# A nanobody against the ribonuclease VapC

The target was the bacterial ribonuclease VapC: MSEVVLDASALLAVFNGEPGSDRVIEALPEAVISAVNLAEVATKLQERGMPDDRIRANIEALELTVIPLEMGLAIDTGLLRAATRSAGLSLGDRACLALAGSLGATAVTTDRAWQDLDIGIAIELAR

The starting nanobody was: DVQLQASGGGSVQAGGSLRLSCVASQNISSFFFMGWYRQVPGSQRERVALILGGLILYAGSVEGRFTISRDNAKNSIYLQMNNLKPEDSAVYYCRALGKSSYWGQGTQVTVSS

Modelled complex:
């Protein structure tokens, strides 16, 4: 299946050269990302010391397909808390999953906590 | 299938420069990803410089000294390596990602102190 949704950890792995980055790079031409997860990526790059203008330029250069968090997705994001509570997923993690569910796409993450979720959404661990 | 041919390696004194070239057998404008990797015997290949669409990333050890570039008209990518250090000595490989992962033949870079 060609369509994937990236969580923040997956995109950060590309920037940071972390394990799993090659898999994410292969998926980038077909990938989408929630605006919520993109915000998380920008925050993490700033926390690691990248200047703000460089963060903006680098993200723009990727030309990602970014999906806003509209009402339906926002509600779905909230409602995923019950099924994901034991894995400790953040709001951003649930936004990624809600988007993947809505598109029938696979969510790609580097976070092992997602592996054991049984929520009817396809999840791939990029490692 | 895409074939990549890397060239431009050689021996140089520390502080010197080399320019590596990688020529593809077909139009490279369709590749989202192209890049350079290097390998020292007994170690894993490591990232040196990547082009991902419009984004360029460098390994920290080469940032400011190496420049990756792309010439779609010549179906080529280049790695300009300035201020070379002995620790840059390695076999350098180019890579492209299309329907599968394509690797060039290595080109040896040797930097003497």
């Amino acid at each position: 299946m060609s369509e994937v949704v990236l969580d923040a950890s997956a995109l950060l792995a590309v920037f940071n050269g972390e394990p799993g980055s090659d898999r994410v790079i292969e998926a980038l031409p077909e990938a989408v990302i929630s605006a919520v997860n993109l915000a998380e990526v920008a925050t993490k790059l700033q926390e690691r010391g990248m200047p703000d203008d460089r963060i903006r330029a680098n993200i723009e250069a990727l030309e990602l397909t970014v999906i806003p968090l509209e009402m339906g997705l926002a509600i779905d994001t909230g409602l995923l808390r019950a099924a994901t509570r034991s894995a400790g997923l953040s709001l951003g993690d649930r936004a990624c999953l809600a988007l993947a569910g809505s598109l029938g796409a696979t969510a790609v993450t580097t976070d092992r906590a997602w592996q054991d979720l049984d929520i009817g959404i396809a999840i791939e661990l990029a490692r | 299938d895409v074939q990549l041919q890397a060239s431009g390696g050689g021996s140089v004194q520390a502080g010197g420069s080399l320019r590596l070239s990688c020529v593809a057998s077909q139009n490279i404008s369709s590749f989202f990803f192209m890049g350079w990797y290097r390998q020292v015997p007994g170690s894993q290949r490591e990232r040196v410089a990547l082009i991902l669409g419009g984004l360029i990333l460098y390994a920290g050890s080469v940032e400011g000294r190496f420049t990756i570039s792309r010439d779609n008209a010549k179906n080529s990518i280049y790695l300009q390596m300035n201020n070379l250090k002995p620790e840059d000595s390695a076999v350098y490989y180019c890579r492209a990602l299309g329907k599968s992962s394509y690797w060039g033949q290595g080109t040896q870079v040797t930097v003497s102190s």

The site consisted mainly of helical residues. On the target, Val14, Phe15, Ile25, Leu28, Pro29 and Leu62 formed a hydrophobic surface, accompanied by the acidic Asp22, Glu26 and Glu63. The nanobody met it with its three binding loops, CDR1 to CDR3, and a few framework residues. Numbering is sequential along each chain and follows no antibody scheme.

All structures and binding changes described here were computed, and none was measured. A script chose the swaps, and each mutant was built on and compared with the baseline, the best design up to that point. Swaps always refer to binder residues.

## p.Phe32Gln/p.Leu50Tyr/p.Gly54Ile

Phe32 in CDR1 rested on target Leu28 and Pro29. In CDR2, Leu50 grazed target Ile25, and Gly54 shared a backbone hydrogen bond with target Ala61. The triple mutant ranked far below the starting design. The model could not place it reliably, so no contacts were available to explain the loss.

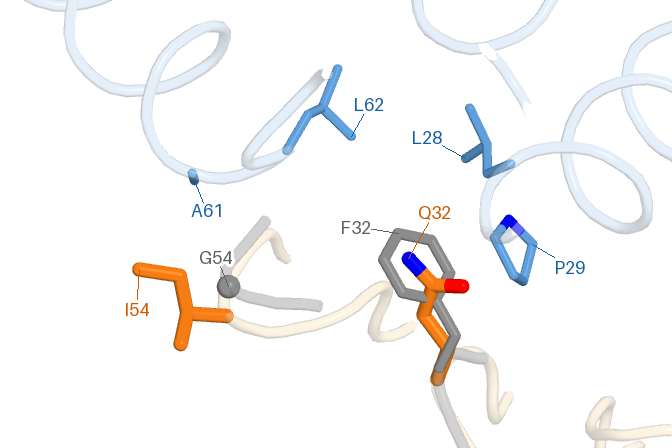
The p.Phe32Gln/p.Gly54Ile swaps near target Leu28, Pro29 and Ala61, with old side chains gray, new ones orange and target residues blue. In every panel, a dashed line is a polar contact in that particular model; the discussion ignores those that don't recur across predictions.

## p.Phe32His/p.Phe33Met

These adjacent CDR1 rings lay against the target, Phe32 on Leu28 and Pro29 and Phe33 on Ile25. Predicted affinity increased, and the mutant became the baseline. His32 still touched target Pro29 and added a hydrogen bond to the Ile25 backbone, while Met33 preserved the Ile25 packing. Binder Leu52 also reached target Leu28 and Leu62. Less bulky side chains may have allowed a closer fit, though neither swap was tested alone.

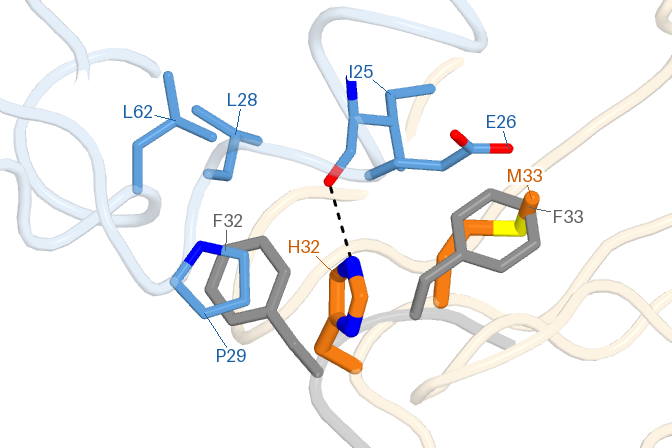
The p.Phe32His/p.Phe33Met swaps beside target Ile25, Leu28 and Pro29.

## p.Leu52Phe/p.Leu55Gln

In CDR2, Leu52 contacted target Ile25, Leu28 and Leu62, and Leu55 contacted target Phe15, Asn58 and Leu62. This mutant scored far below the baseline. The nanobody shifted, setting Phe52 against target Val14, Phe15 and Leu62, with Gln55 hydrogen-bonded to the Phe15 backbone. Despite some new contacts, binder His32 and Arg47 lost their hydrogen bonds to the target backbone. Added bulk and polarity probably suited this hydrophobic patch poorly.

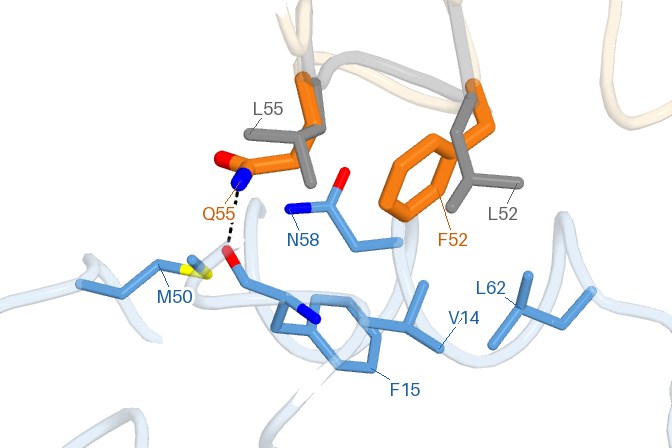
The p.Leu52Phe/p.Leu55Gln swaps near target Val14, Phe15 and Leu62, with the old binder laid onto the new pose.

## p.His32Ile

His32 hydrogen-bonded to the backbone of target Ile25 and leaned on Pro29. With isoleucine there, the ranking hardly moved, and the baseline was kept. Ile32 packed against target Ile25, while binder Met33 lost that contact and Gly54 lost its backbone bond. The histidine's hydrogen bond thus seemed replaceable, perhaps by nonpolar packing.

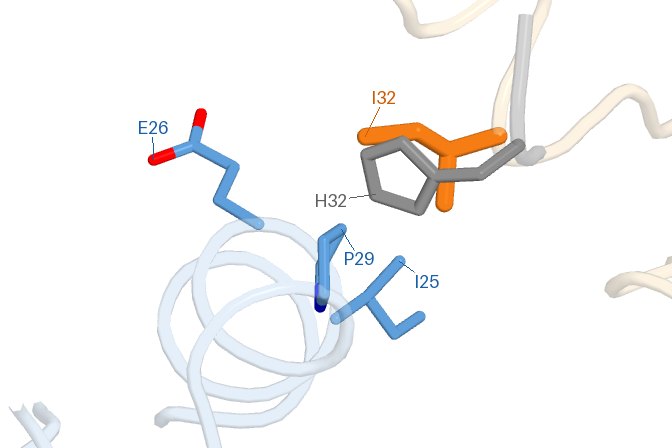
The p.His32Ile swap beside target Ile25, Glu26 and Pro29.

## p.His32Phe/p.Leu55Met/p.Arg95Val

One residue changed in each loop. His32 had met target Ile25 and Pro29, Leu55 had sat among target Phe15, Asn58 and Leu62, and Arg95 had formed a salt bridge with target Asp22. By the model, the mutant was much less likely to bind. No dependable structure emerged, leaving the cause unresolved.

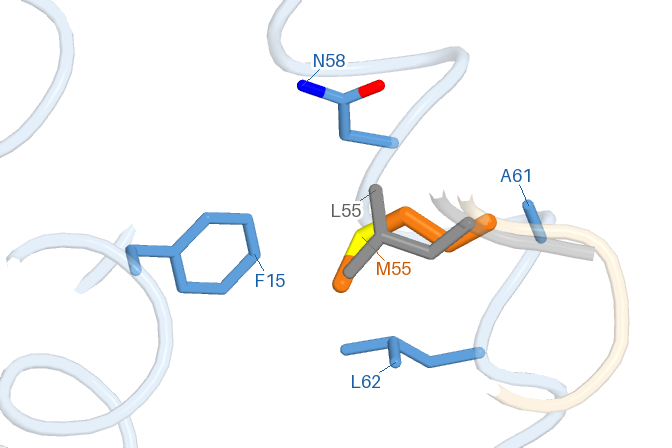
The p.Leu55Met swap among target Phe15, Asn58 and Leu62.

## p.Gly53Arg

Gly53 in CDR2 made no consistent contact with the target. With arginine in its place, predicted affinity increased greatly, and the swap was carried forward. Arg53 lay along target Leu28 and Glu63 and hydrogen-bonded to the backbone of target Leu62 and Glu63. Arginine combines a nonpolar stem with a tip rich in hydrogen-bond donors, and both probably helped it engage a surface that glycine could not reach.

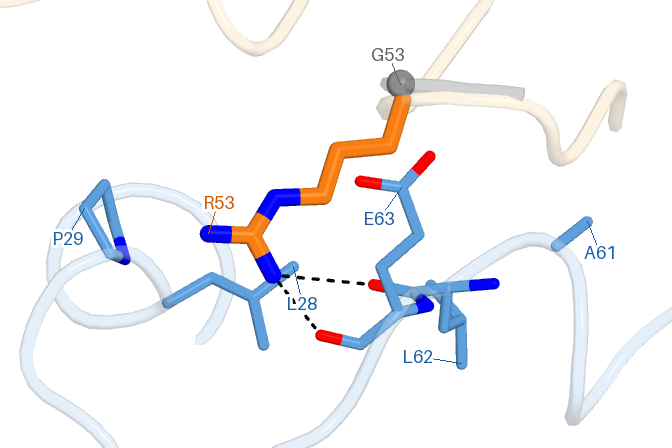
The p.Gly53Arg swap beside target Leu28, Leu62 and Glu63.

## p.His32Ala/p.Arg53Tyr

Both old residues bonded to the target backbone, His32 at Ile25 and Arg53 at Leu62 and Glu63. The mutant ranked far lower than the new baseline. Ala32 only brushed target Ile25, and Tyr53 retained just the Leu28 packing. Binder Leu57 also left target Val14, and binder Arg95 lost a salt bridge to target Glu26. Removing hydrogen bonds from both loops at once plausibly contributed to the drop.

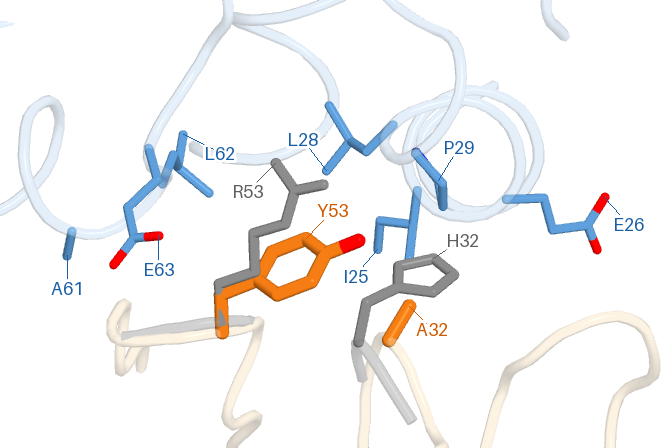
The p.His32Ala/p.Arg53Tyr swaps near target Ile25, Leu28 and Glu63.

## p.His32Phe/p.Arg53Pro/p.Gly54Arg

Each replaced residue had held the target backbone: His32 at Ile25, Arg53 at Leu62 and Glu63, and Gly54 at Ala61. Predicted affinity decreased sharply, and the model found no trustworthy binding arrangement. Proline lacks arginine's donors and restricts the backbone, so it may have disturbed CDR2, but its effect was not isolated.

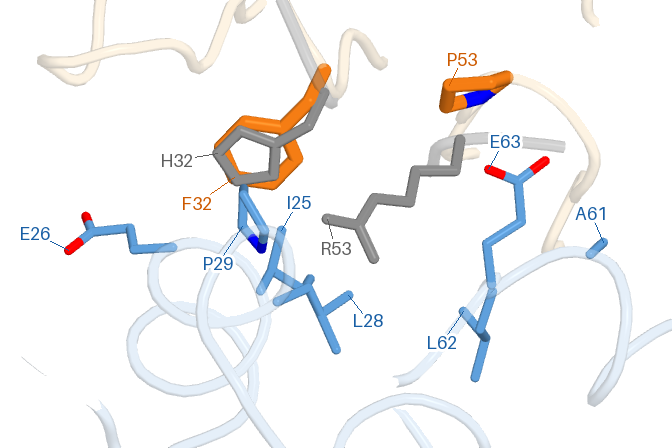
The p.His32Phe/p.Arg53Pro swaps near target Ile25, Pro29, Leu62 and Glu63.

## p.His32Phe/p.Arg53Lys

His32, bonded to target Ile25, reverted to phenylalanine, while Arg53, bonded to target Leu62 and Glu63, became another cation. The pair scored below the baseline. Phe32 covered target Leu28 and Pro29, and Lys53 touched target Leu62 and formed a salt bridge with target Glu63. Neither kept the hydrogen bonds to the backbone, suggesting that charge pairing did not make up for what the two swaps removed.

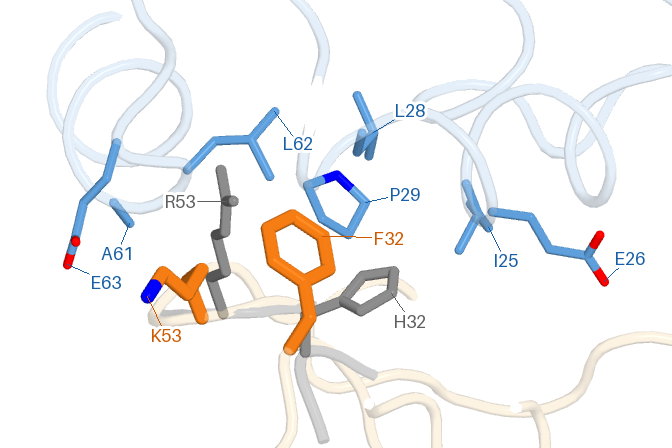
The p.His32Phe/p.Arg53Lys swaps beside target Leu28, Pro29, Leu62 and Glu63.

## p.Leu55Trp/p.Arg95Asn

Leu55 nestled against target Phe15, Asn58 and Leu62, while Arg95 paired with target Asp22 and Glu26. The model judged this mutant far less likely to bind and could not settle on a pose. Tryptophan may have been too large for the leucine's place, although the simultaneous loss of charge prevented a firm assignment.

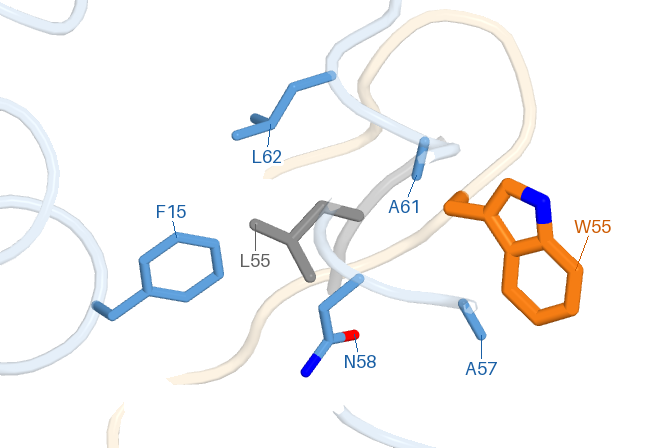
The p.Leu55Trp swap among target Phe15, Asn58 and Leu62.

## p.Gly54Arg

Gly54 in CDR2 met target Ala61 through a backbone hydrogen bond. Predicted affinity was essentially unchanged by this swap, so glycine stayed. The new arginine preserved that bond, packed against Ala61, bonded to the target Glu60 backbone and paired with target Glu63. These additions brought no clear benefit, possibly because ordering and desolvating the side chain offset them.

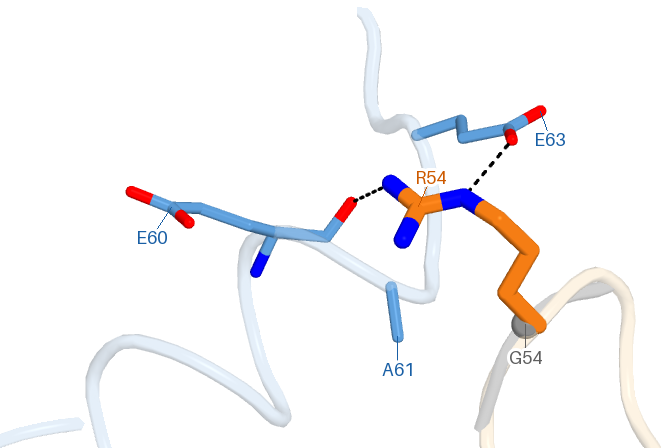
The p.Gly54Arg swap beside target Glu60, Ala61 and Glu63.

## p.Leu55Ile/p.Leu97Gly

Leu55 touched target Phe15, Asn58 and Leu62, and Leu97 in CDR3 covered target Ile25 and Glu26. The mutant ranked much lower. Ile55 kept the same partners, whereas Gly97 had no lasting contact. Lost packing at position 97 was the more visible explanation, but isoleucine's different branching could also have mattered.

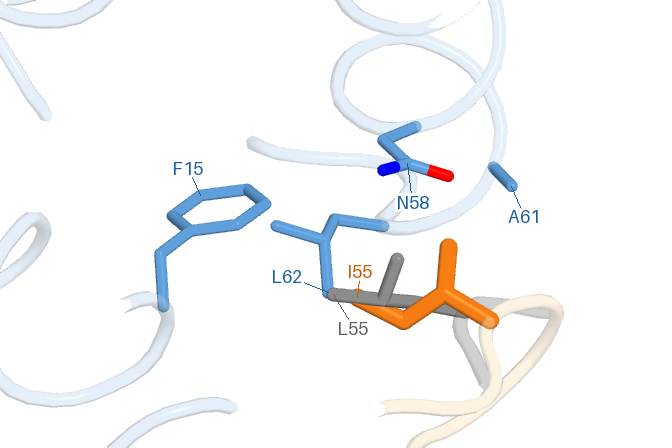
The p.Leu55Ile swap among target Phe15, Asn58 and Leu62.

## p.Met33Ala/p.Met34Leu/p.Leu97Val

Met33 and Leu97 both pressed on target Ile25, with Leu97 also reaching Glu26, while Met34 in CDR1 had no stable target partner. This mutant scored above the baseline and replaced it. Ala33 only skimmed target Ile25, Leu34 stayed out of contact, and Val97 retained the leucine's partners. Binder Leu50 now packed against target Ile25, and framework Tyr37 hydrogen-bonded to target Asp22. Smaller side chains may have let these residues approach, though no single swap could be credited.

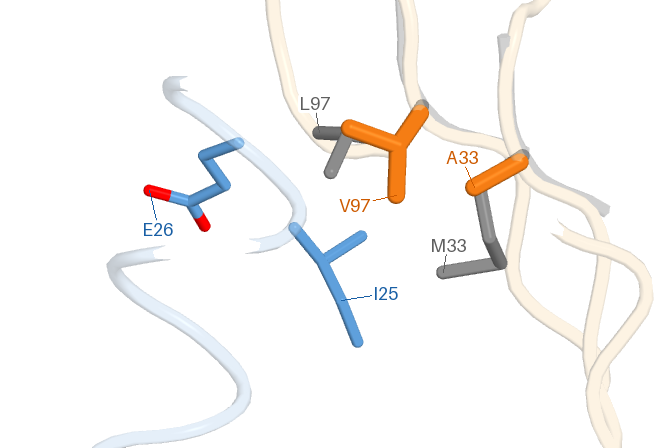
The p.Met33Ala/p.Leu97Val swaps beside target Ile25 and Glu26.

## p.Arg95Leu

Arg95 in CDR3 formed salt bridges with target Asp22 and Glu26. The leucine mutant ranked about level with the baseline and was not adopted. Leu95 made no persistent contact, although binder Ser101 gained a hydrogen bond to target Glu26. The salt bridges apparently contributed little net benefit, or the new bond compensated for them.

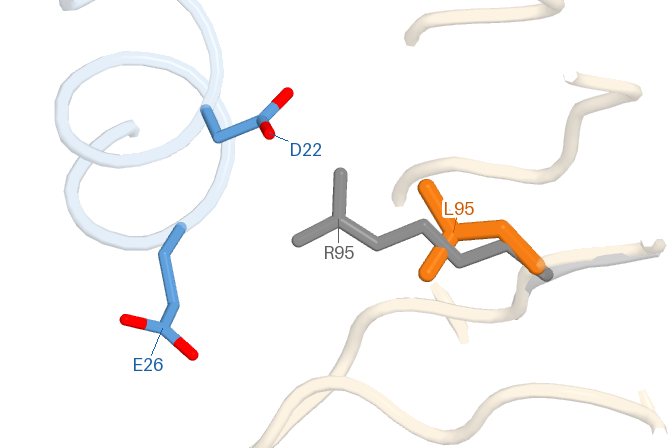
The p.Arg95Leu swap near target Asp22 and Glu26.

## p.Leu55Phe/p.Arg95Tyr

Aromatic rings replaced Leu55, which contacted target Phe15, Asn58 and Leu62, and Arg95, which paired with target Asp22 and Glu26. A large decrease in predicted affinity followed. Phe55 added target Ala61 to the leucine's partners and Tyr95 rested on Asp22, but binder Leu50 and Leu52 lost target Ile25, and Tyr37 lost its hydrogen bond. One or both rings may have propped the surfaces apart.

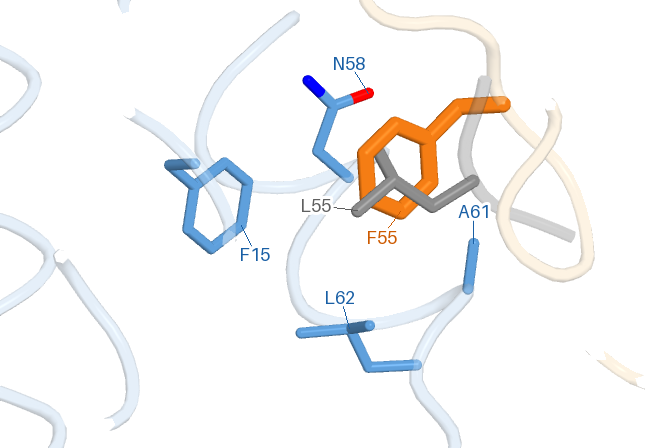
The p.Leu55Phe swap among target Phe15, Asn58, Ala61 and Leu62.

## p.His32Phe/p.Leu52Ile/p.Ser101Arg

His32 engaged target Ile25 and Pro29, Leu52 lay on target Ile25, Leu28 and Leu62, and Ser101 in CDR3 scarcely reached target Glu26. The combination scored far below the baseline. Ile52 kept the same partners, and Arg101 formed a salt bridge with Glu26 as binder Arg95 lost its own. Phe32 contacted target Leu28 and Pro29 as binder Arg53 lost Leu28. The new residues seemed to compete with existing ones, though this hardly explained the size of the drop.

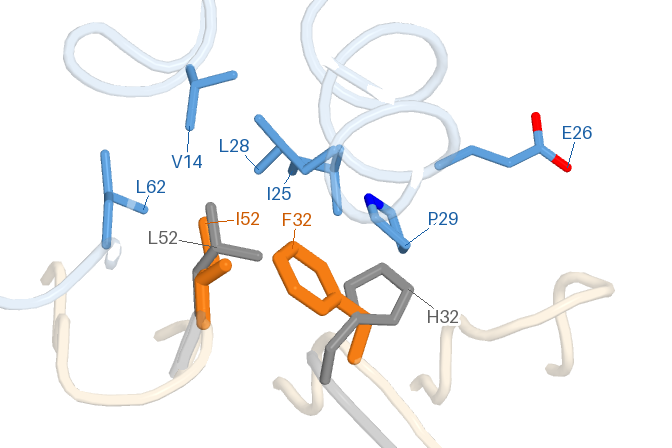
The p.His32Phe/p.Leu52Ile swaps near target Ile25, Leu28, Pro29 and Leu62.

## p.Leu57Pro

Leu57 in CDR2 lay across target Val14 and Phe15. Proline made the nanobody less likely to bind, by the model. Pro57 kept only a glancing contact with Phe15, so the loss probably reflected reduced hydrophobic packing, perhaps together with backbone strain.

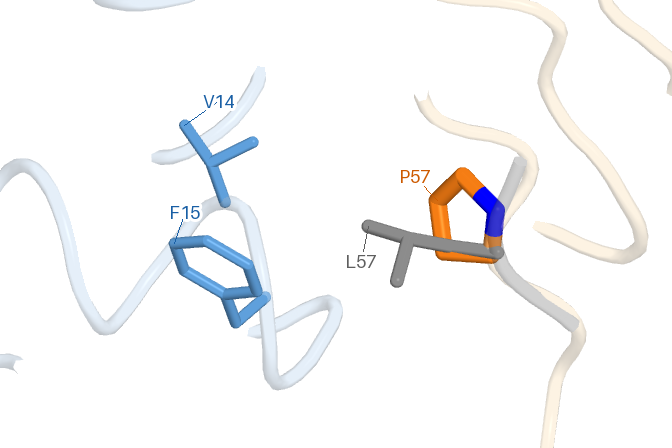
The p.Leu57Pro swap beside target Val14 and Phe15.

## p.His32Phe/p.Val97Ala

His32 bonded to the target Ile25 backbone and touched Pro29, while Val97 covered target Ile25 and Glu26. The mutant ranked far lower. Phe32 again settled on target Leu28 and Pro29, binder Arg53 again lost Leu28, and Ala97 hardly reached target Ile25. Competition for Leu28 and an undersized residue at position 97 could both have contributed.

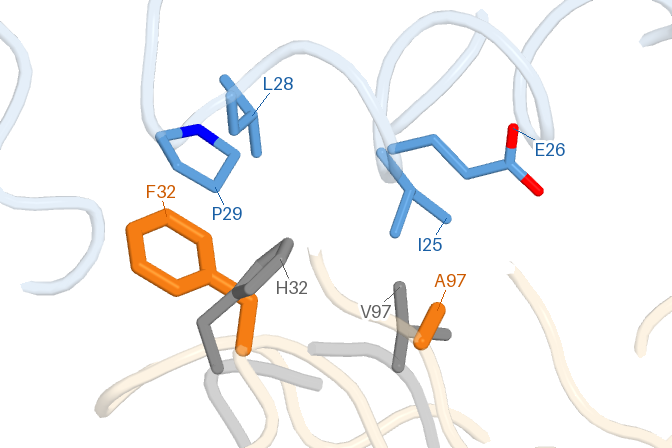
The p.His32Phe/p.Val97Ala swaps near target Ile25, Glu26, Leu28 and Pro29.

## The resulting design

The best design overall carried p.Phe32His/p.Phe33Ala/p.Met34Leu/p.Gly53Arg/p.Leu97Val. It ranked far higher than the starting nanobody, and its interface was predicted with confidence.

Its sequence was: DVQLQASGGGSVQAGGSLRLSCVASQNISSFHALGWYRQVPGSQRERVALILRGLILYAGSVEGRFTISRDNAKNSIYLQMNNLKPEDSAVYYCRAVGKSSYWGQGTQVTVSS

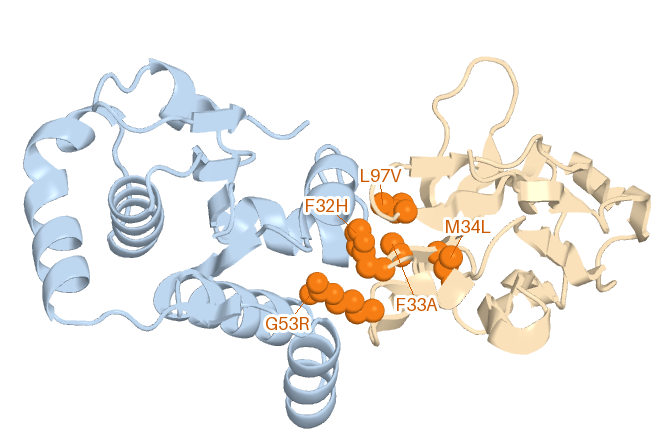
The whole final complex, with the target pale blue, the binder pale orange and side chains that differ from the start as orange spheres.

## What this target wants from a binder

The predictions favored medium-sized aliphatic side chains over the hydrophobic surface. Binder Leu50, Leu52 and Val97 gathered around target Ile25, Leu55 met target Phe15 and Leu62, and Leu57 covered target Val14 and Phe15. Position 97 accommodated leucine or valine, and a small residue at 33 was favored in combination with Leu34 and Val97.

Around this core, the model favored hydrogen bonds to the target backbone. Binder Arg53 gave the clearest single gain, and His32, Gly54 and framework Arg47 also made such bonds, although isoleucine at 32 and arginine at 54 were tolerated. Binder Tyr37 and Arg95 met target Asp22, but salt bridges were a poor guide: adding them through position 54 or removing them at 95 left the ranking about the same.

The predictions argued against proline at 57. Every mutant that replaced Leu52, Leu55 or Arg53, restored Phe32, or cut position 97 to alanine or glycine also ranked lower. Those swaps always came with others, so each is a likely liability whose individual cost remains uncertain.